Mutational analysis of a minibinder against a bacterial antitoxin

The binder covered a largely helical surface on the C-terminal half of a bacterial antitoxin. Leucine, isoleucine, valine and methionine side chains formed two hydrophobic stretches there, separated by a loop and bordered by charged residues. All structures and binding outcomes described here were computed rather than measured.

Target sequence: MPIIKPISDLRNKSNQISELANNSNEPIFITKNGEGDLVVMSMSHYSKLQLKIDLLSKLSAAQNQKAEGDKGRTLKQVMTDIRNSINAKR

Starting binder sequence: SDNIKQIIYFIGIIIKYLLEIKESEKKEVIELAKIFLKKQGGDSEDWKELIKYIKKLVSAKSNKKKLKELDKVEKQLEKIAEEEEEEEN

Modelled complex:
């Protein structure tokens, strides 16, 4: 459900806008003269969106770079890669 | 069979990503992984068990414990892959 507030609320009720954005995990859509103008979200919500975009970008790149297909040993290769990542992070 | 192999590849990417990001960010990415697996038809108890082991893996404090939990992830994926092959037959 979209949360919609007039731009005057951003000027006059900024603490309430901040509290609503931080508590709801929802963007707040700001209207100006009855039209959509701004989107306000908490920094936490913005960071979560960036994580989603970053992960999806990596998955999409992997899908497009289907380099080693299938020899029936794909699980073994995946596990080796993860083990190497764990050991590299000492 | 190609579907399950692709899902396993994506799970590997998700696990490596979880190992790279901050602890505070891991819960959000785990929830994304659950949504992803559900869309792939992975909503069975075997897939829930997989998520449980992934959670333990990425929250473990030592590399030795991480590797031990990874062994459980591998066994669970083997189980899921065998079940997928049976359905194709």
């Amino acid at each position: 459900m979209p949360i919609i507030k007039p731009i005057s609320d951003l000027r006059n009720k900024s603490n309430q806008i901040s509290e609503l954005a931080n508590n709801s995990n929802e963007p707040i859509f700001i209207t100006k003269n009855g039209e959509g103008d701004l989107v306000v979200m908490s920094m936490s919500h913005y960071s979560k969106l960036q994580l989603k975009i970053d992960l999806l970008s990596k998955l999409s790149a992997a899908q497009n770079q289907k380099a080693e297909g299938d020899k029936g040993r794909t699980l073994k290769q995946v596990m080796t890669d993860i083990r190497n990542s764990i050991n590299a992070k000492r | 069979s190609d579907n399950i192999k692709q899902i396993i590849y994506f799970i590997g990417i998700i696990i490596k990503y979880l190992l790279e990001i901050k602890e505070s960010e891991k819960k959000e990415v785990i929830e994304l992984a659950k949504i992803f697996l559900k869309k792939q038809g992975g909503d069975s108890e075997d897939w829930k068990e997989l998520i449980k082991y992934i959670k333990k893996l990425v929250s473990a404090k030592s590399n030795k414990k991480k590797l031990k939990e990874l062994d459980k992830v591998e066994k669970q994926l083997e189980k899921i892959a065998e079940e997928e092959e049976e359905e194709e037959n």

In the starting model of the 89-residue binder, helices 1 and 2 met the first stretch, around target L51, L55 and L59. Helices 1 and 4 met the second, from target L75 to I86. Each candidate was made from the best design so far, initially the starting design, and compared with it. All mutations were in the binder.

(1) E74L was predicted to bind more loosely than the starting design and was discarded. In helix 4, the glutamate had rested against target M79 and formed a salt bridge with target R83. Leucine touched target L75 and M79 but could not pair with the arginine, and binder I8 lost contact with target V78. The added hydrophobic contact apparently did not compensate.

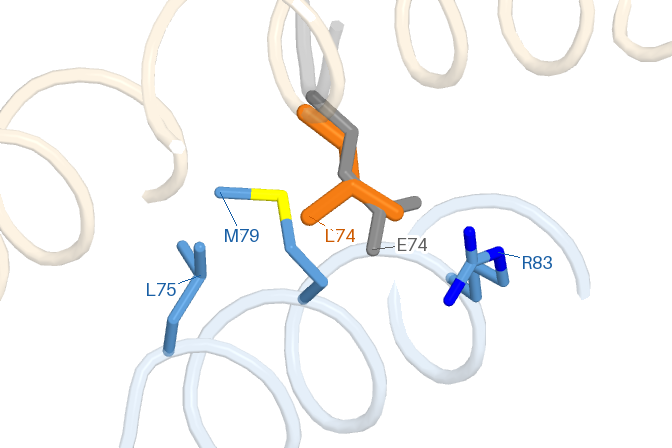
E74L beside target L75, M79 and R83, with the old side chain gray, the new one orange and target residues blue. Throughout, dashed lines are the polar contacts of just the one model drawn; the text follows the consensus of the predictions, so the two can differ.

(2) For E78Y, one turn further along helix 4, predicted engagement of the target was about the same. Glutamate and tyrosine both lay against target L75, so the aromatic ring found no new partner. The mutation was not kept.

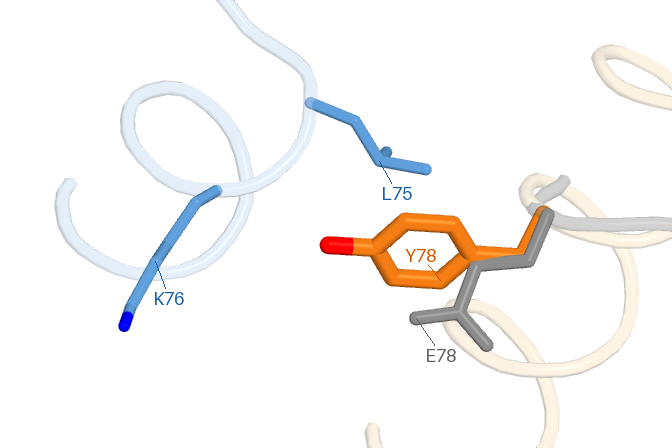
E78Y with target L75 and K76.

(3) F10W, in helix 1, was neutral for predicted binding. Tryptophan preserved the phenylalanine's contacts with target L59 and Q63 and added a hydrogen bond to the L59 backbone, while binder K16 gained a salt bridge with target D81. These additions brought no clear advantage, and F10 was retained.

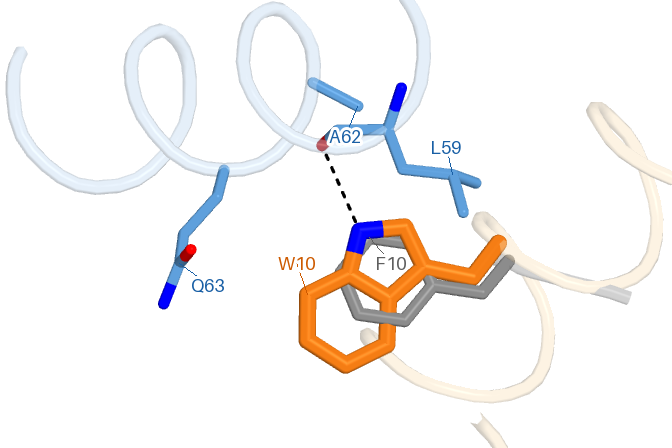
F10W with target L59, A62 and Q63.

(4) I15H produced far looser predicted binding and was rejected. The isoleucine in helix 1 had packed against target I82, whereas the histidine candidate could not be placed confidently on the target. Its contacts therefore could not be interpreted, although a polar ring plausibly suited this hydrophobic site poorly.

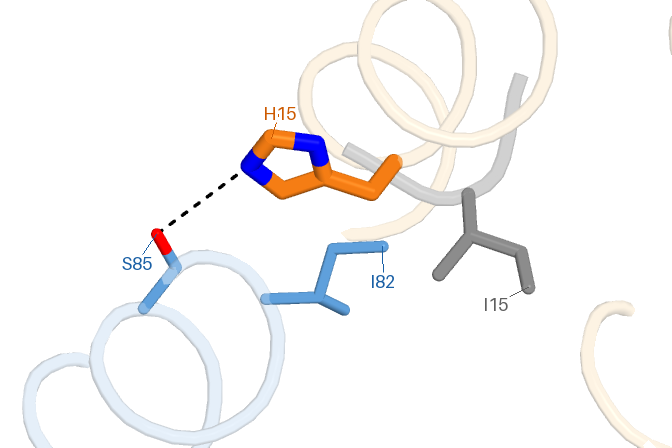
I15H with target I82 and S85.

(5) With Y17F, modelled engagement improved, and this candidate became the best design so far. The tyrosine in helix 1 had lain against target D54, L55 and K58 and hydrogen-bonded to D54. Phenylalanine gave up that bond, kept the packing and also reached target L51, suggesting that a wholly nonpolar ring suited the neighbouring leucines. Elsewhere, binder D2 paired with target K71, and binder Q6 met target K66 and the A62 backbone, while binder K16 left target I82.

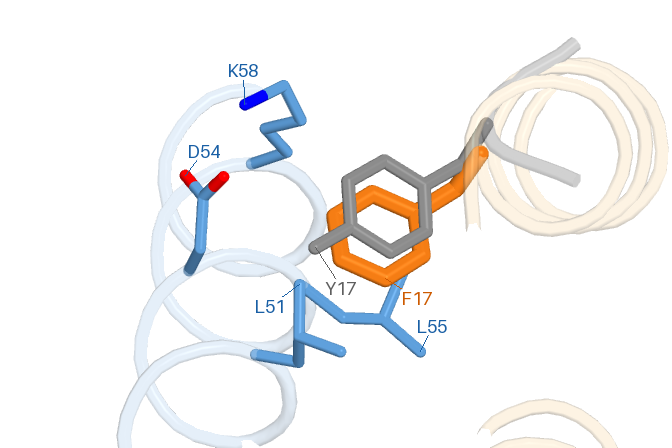
Y17F with target L51, D54, L55 and K58.

(6) A33S made little difference to predicted binding and was set aside. The alanine in helix 2 had no persistent contact with the target, and serine only grazed target L55, consistent with a peripheral position.

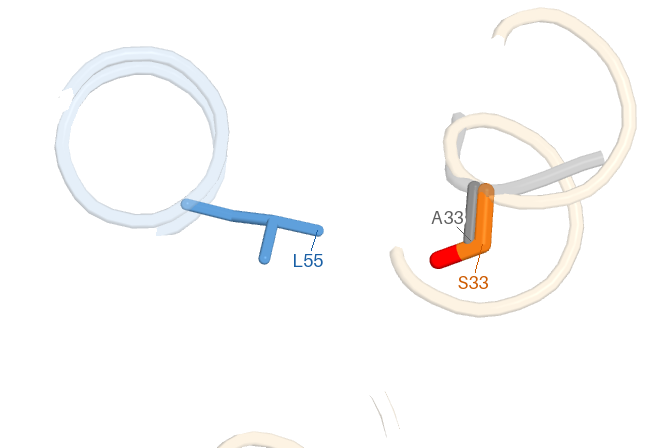
A33S with target L55.

(7) I13V, in helix 1, was predicted to bind more loosely than the Y17F design and was dropped. Valine still met target L59, as isoleucine had, and also touched target K58, while binder V29 gained contact with target L51. However, the links from binder D2, Q6 and Y9 to target K71, the A62 backbone and R73, respectively, were lost. The shorter side chain may have altered how the helix was seated.

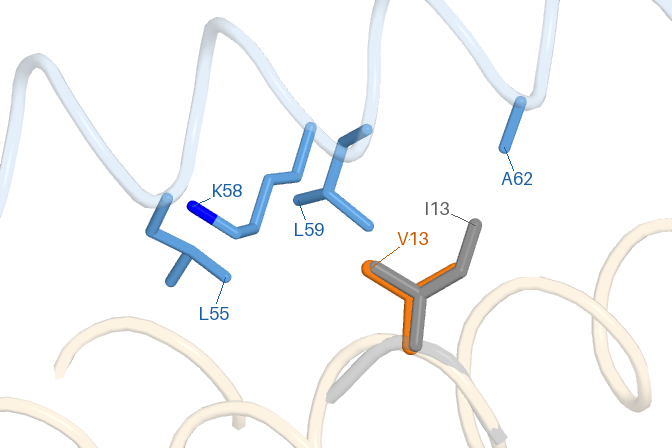
I13V with target L55, K58, L59 and A62.

(8) Y9R and E25Y together improved predicted engagement, and both joined Y17F in the best design so far. In helix 1, arginine kept the tyrosine's packing on target A62 and R73 and its hydrogen bond to Q65. It lost the hydrogen bond to R73 and put a like charge near that residue, but formed a salt bridge with target D70. In helix 2, Y25 spread across target S47, K48 and L51, where glutamate had met only L51. Binder K5 also settled against target G72 and formed a backbone hydrogen bond with R73. Binder Q6 exchanged the A62 backbone for that of D70, and binder D2 released target K71. Both charge pairing and broader packing were plausible contributors, but neither mutation was tested alone.

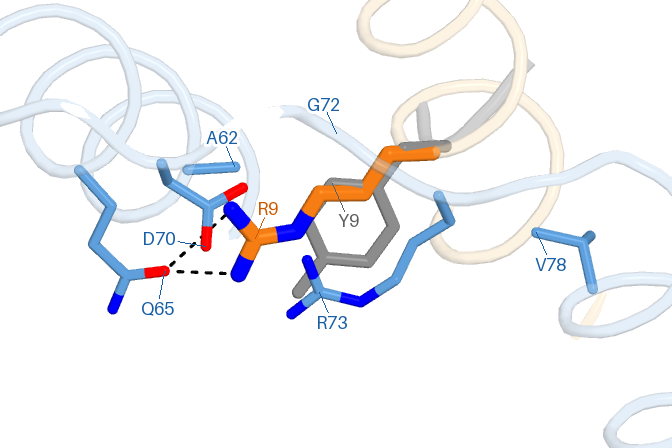
Y9R with target A62, Q65, D70, G72, R73 and V78.

(9) E28L was unfavorable for predicted binding and was not adopted. The glutamate in helix 2 had formed salt bridges with target K48 and K52. Leucine still touched both lysines but offered no complementary charge, a likely reason for the decline. Binder L32 gained contact with target L55, while binder K5 lost its hold on the target loop at G72 and R73.

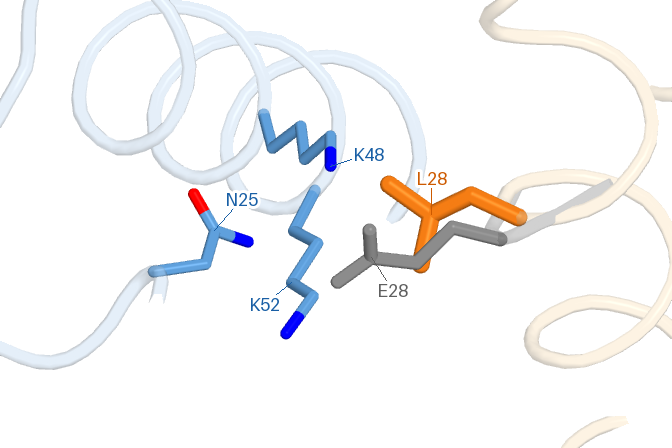
E28L with target N25, K48 and K52.

(10) V29I with D71S gave predicted binding equivalent to the best design so far, and neither was kept. In helix 2, isoleucine packed against target L51 and K52, whereas valine had only brushed L51 and L55. In helix 4, serine gave up the aspartate's salt bridge with target R83 and found no lasting partner. A gain may have offset a loss, or both changes may have mattered little.

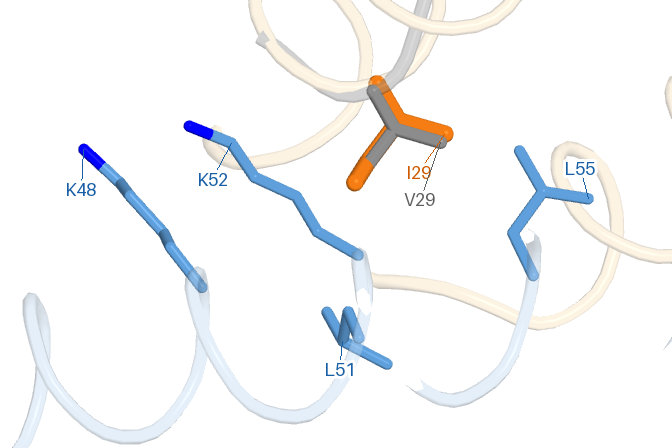
V29I with target K48, L51, K52 and L55.

(11) Combining K16R with E28L reduced modelled engagement, and the pair was discarded. The lysine in helix 1 had formed a salt bridge with target D81. Arginine instead touched D81 and I82 and hydrogen-bonded to S85, with its charge close to target R73. L28 again lacked the salt bridges to target K48 and K52, and the binder K5 contacts disappeared. Since E28L was unfavorable alone, the decline could not be assigned to K16R.

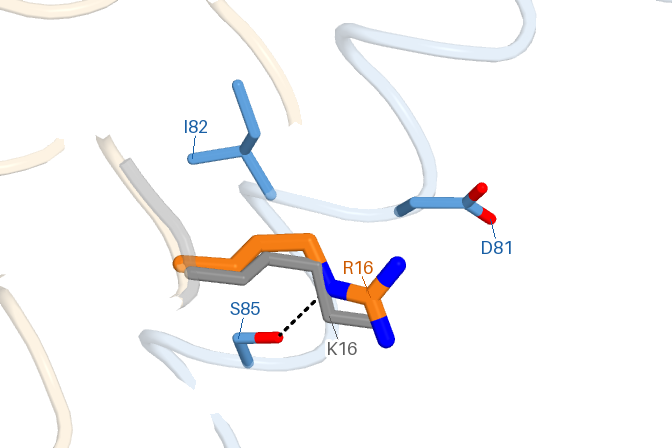
K16R with target D81, I82 and S85.

(12) I13F was strongly unfavorable for predicted binding and was rejected. Like valine earlier, phenylalanine kept the contact with target L59 and added K58, and binder V29 met target L51. Binder K5 came away from the target loop. With both a smaller and a larger residue faring worse, the site appeared to require a close match to the shape of isoleucine.

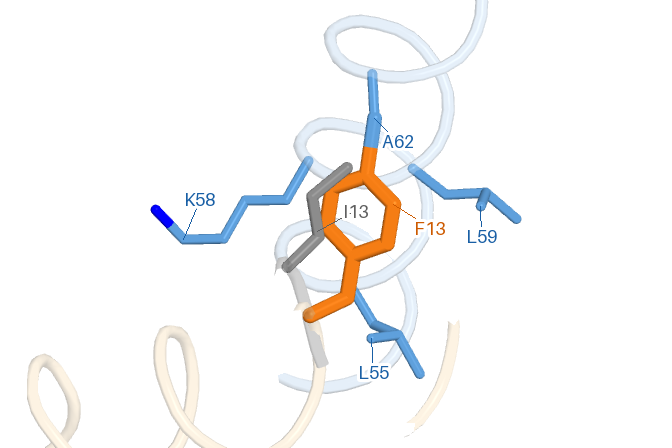
I13F with target L55, K58, L59 and A62.

(13) I15V was predicted to bind about as tightly as the best design so far and was not carried forward. Valine preserved the contact with target I82, and binder D2 regained its salt bridge with target K71. Set beside the histidine result, this suggested that aliphatic character mattered more here than exact length.

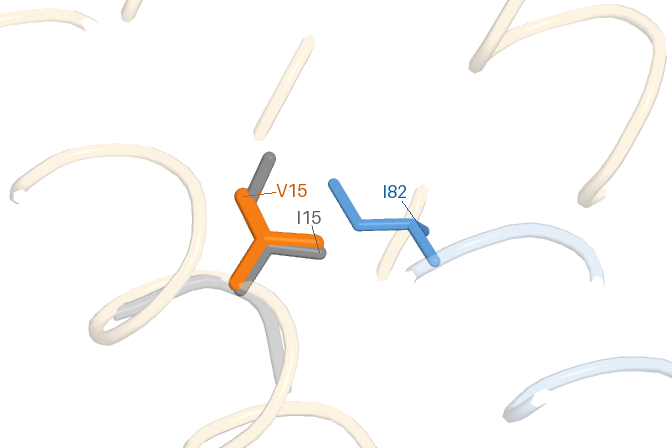
I15V with target I82.

(14) With F17M and L32Y, predicted engagement fell sharply, and both were dropped. Methionine retained target D54 and L55 but lost the ring's contacts with L51 and K58. In helix 2, tyrosine stayed against target K52 but touched L55 in place of L56. Binder K5 left the target loop, although binder Q6 and I13 gained contacts with the target A62 backbone and K58, respectively. Poorer packing around the leucines was a plausible cause, but the two mutations could not be separated.

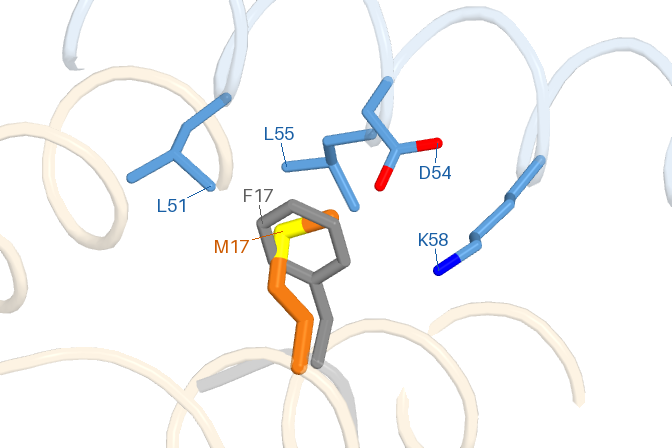
F17M with target L51, D54, L55 and K58.

(15) I15V with F17D was unfavorable for predicted binding and was discarded. V15 again met target I82. D17 formed a salt bridge with target K58 but abandoned L51, D54 and L55. Binder I13 reached K58, and the binder K5 contacts were lost. Because I15V alone had been neutral, F17D was the likelier cause, implying that a charge pair could not replace the ring's packing.

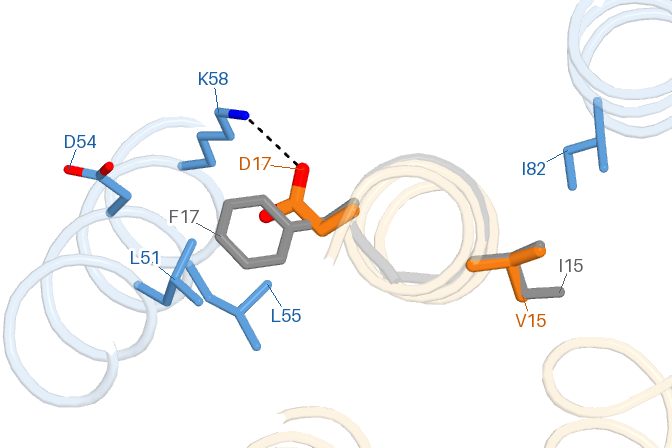
F17D and I15V with target L51, D54, L55, K58 and I82.

(16) K16G produced looser predicted binding, so the lysine was retained. Glycine lost both the packing and the salt bridge with target D81. Binder K5 again left the loop, while binder Q6 gained a hydrogen bond to the target A62 backbone. Besides removing a charge pair, glycine may have destabilized helix 1.

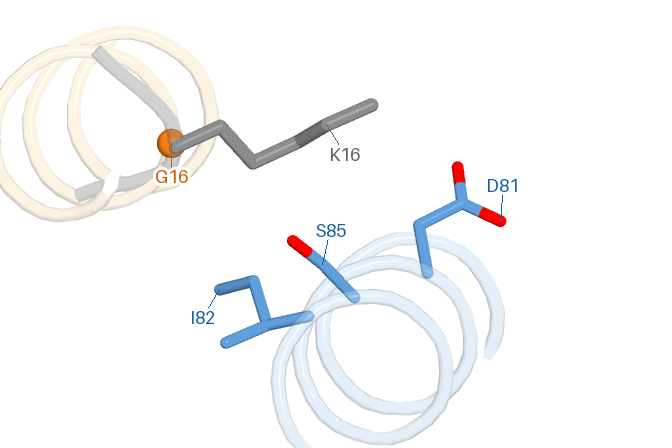
K16G with target D81, I82 and S85.

(17) F10Y with N63G left modelled engagement about the same, and neither was adopted. Tyrosine covered target L59, A62 and Q63 as phenylalanine had. In helix 4, glycine only skimmed target I86, losing the asparagine's packing and its hydrogen bond to the I86 backbone. Binder Q6 shifted from target D70 and G72 to the A62 backbone. The lost hydrogen bond appeared dispensable, at least in this combination.

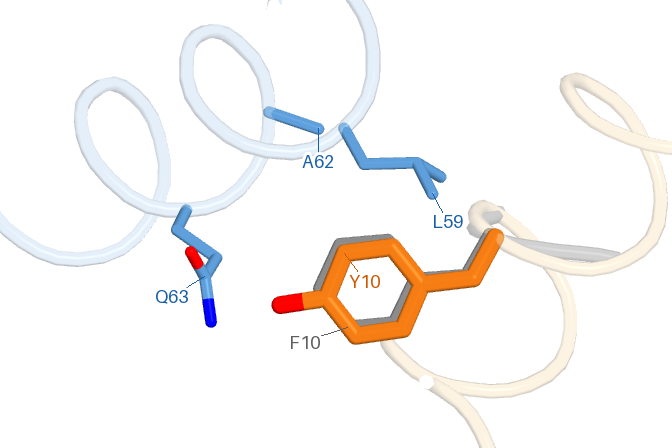
F10Y with target L59, A62 and Q63.

(18) N3H, near the start of helix 1, was neutral for predicted binding and was not kept. Asparagine had only grazed target K66, and histidine made no stable contact. Binder D2 paired with target K71, again without evident benefit.

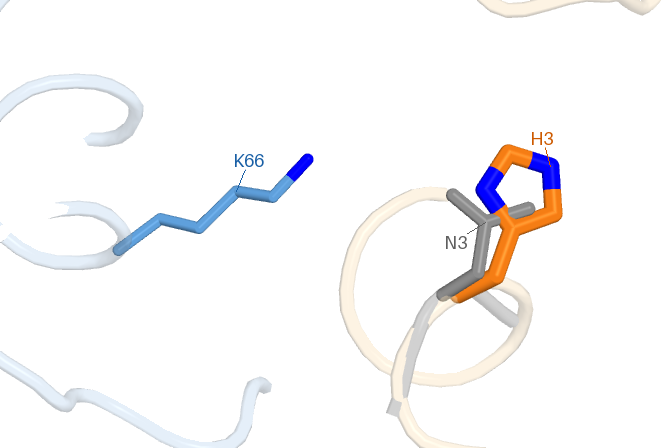
N3H with target K66.

The best design overall was candidate 8, carrying Y9R, Y17F and E25Y. It had a confidently modelled interface and was predicted to bind far better than the starting design.

Final binder sequence: SDNIKQIIRFIGIIIKFLLEIKESYKKEVIELAKIFLKKQGGDSEDWKELIKYIKKLVSAKSNKKKLKELDKVEKQLEKIAEEEEEEEN

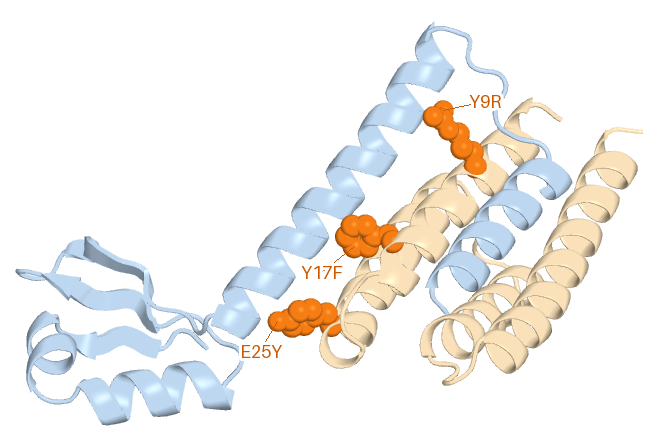
The final complex, with the target pale blue, the binder pale orange and side chains that differ from the start shown as orange spheres.

Taken together, the predictions favored a closely fitted hydrophobic centre on binder helix 1. This meant phenylalanine at position 17 against target L51 and L55, isoleucine at 13 against target L59, and isoleucine or valine at 15 against target I82. Position 10 tolerated each aromatic residue tried. Around this centre they favored complementary charges, with binder E28 facing target K48 and K52, binder K16 facing target D81, and binder E74 facing target R83. Binder R9 near target D70 and Y25 over target S47, K48 and L51 were favored as a pair. Contact between binder K5 and the target loop vanished in every poorer candidate made from the final design, although it was not shown to be a cause.

The predictions argued against histidine at binder position 15, valine or phenylalanine at 13, aspartate at 17, and F17M combined with L32Y. They also disfavored removing the charge at 16, 28 or 74, even where a leucine replacement preserved or extended the packing.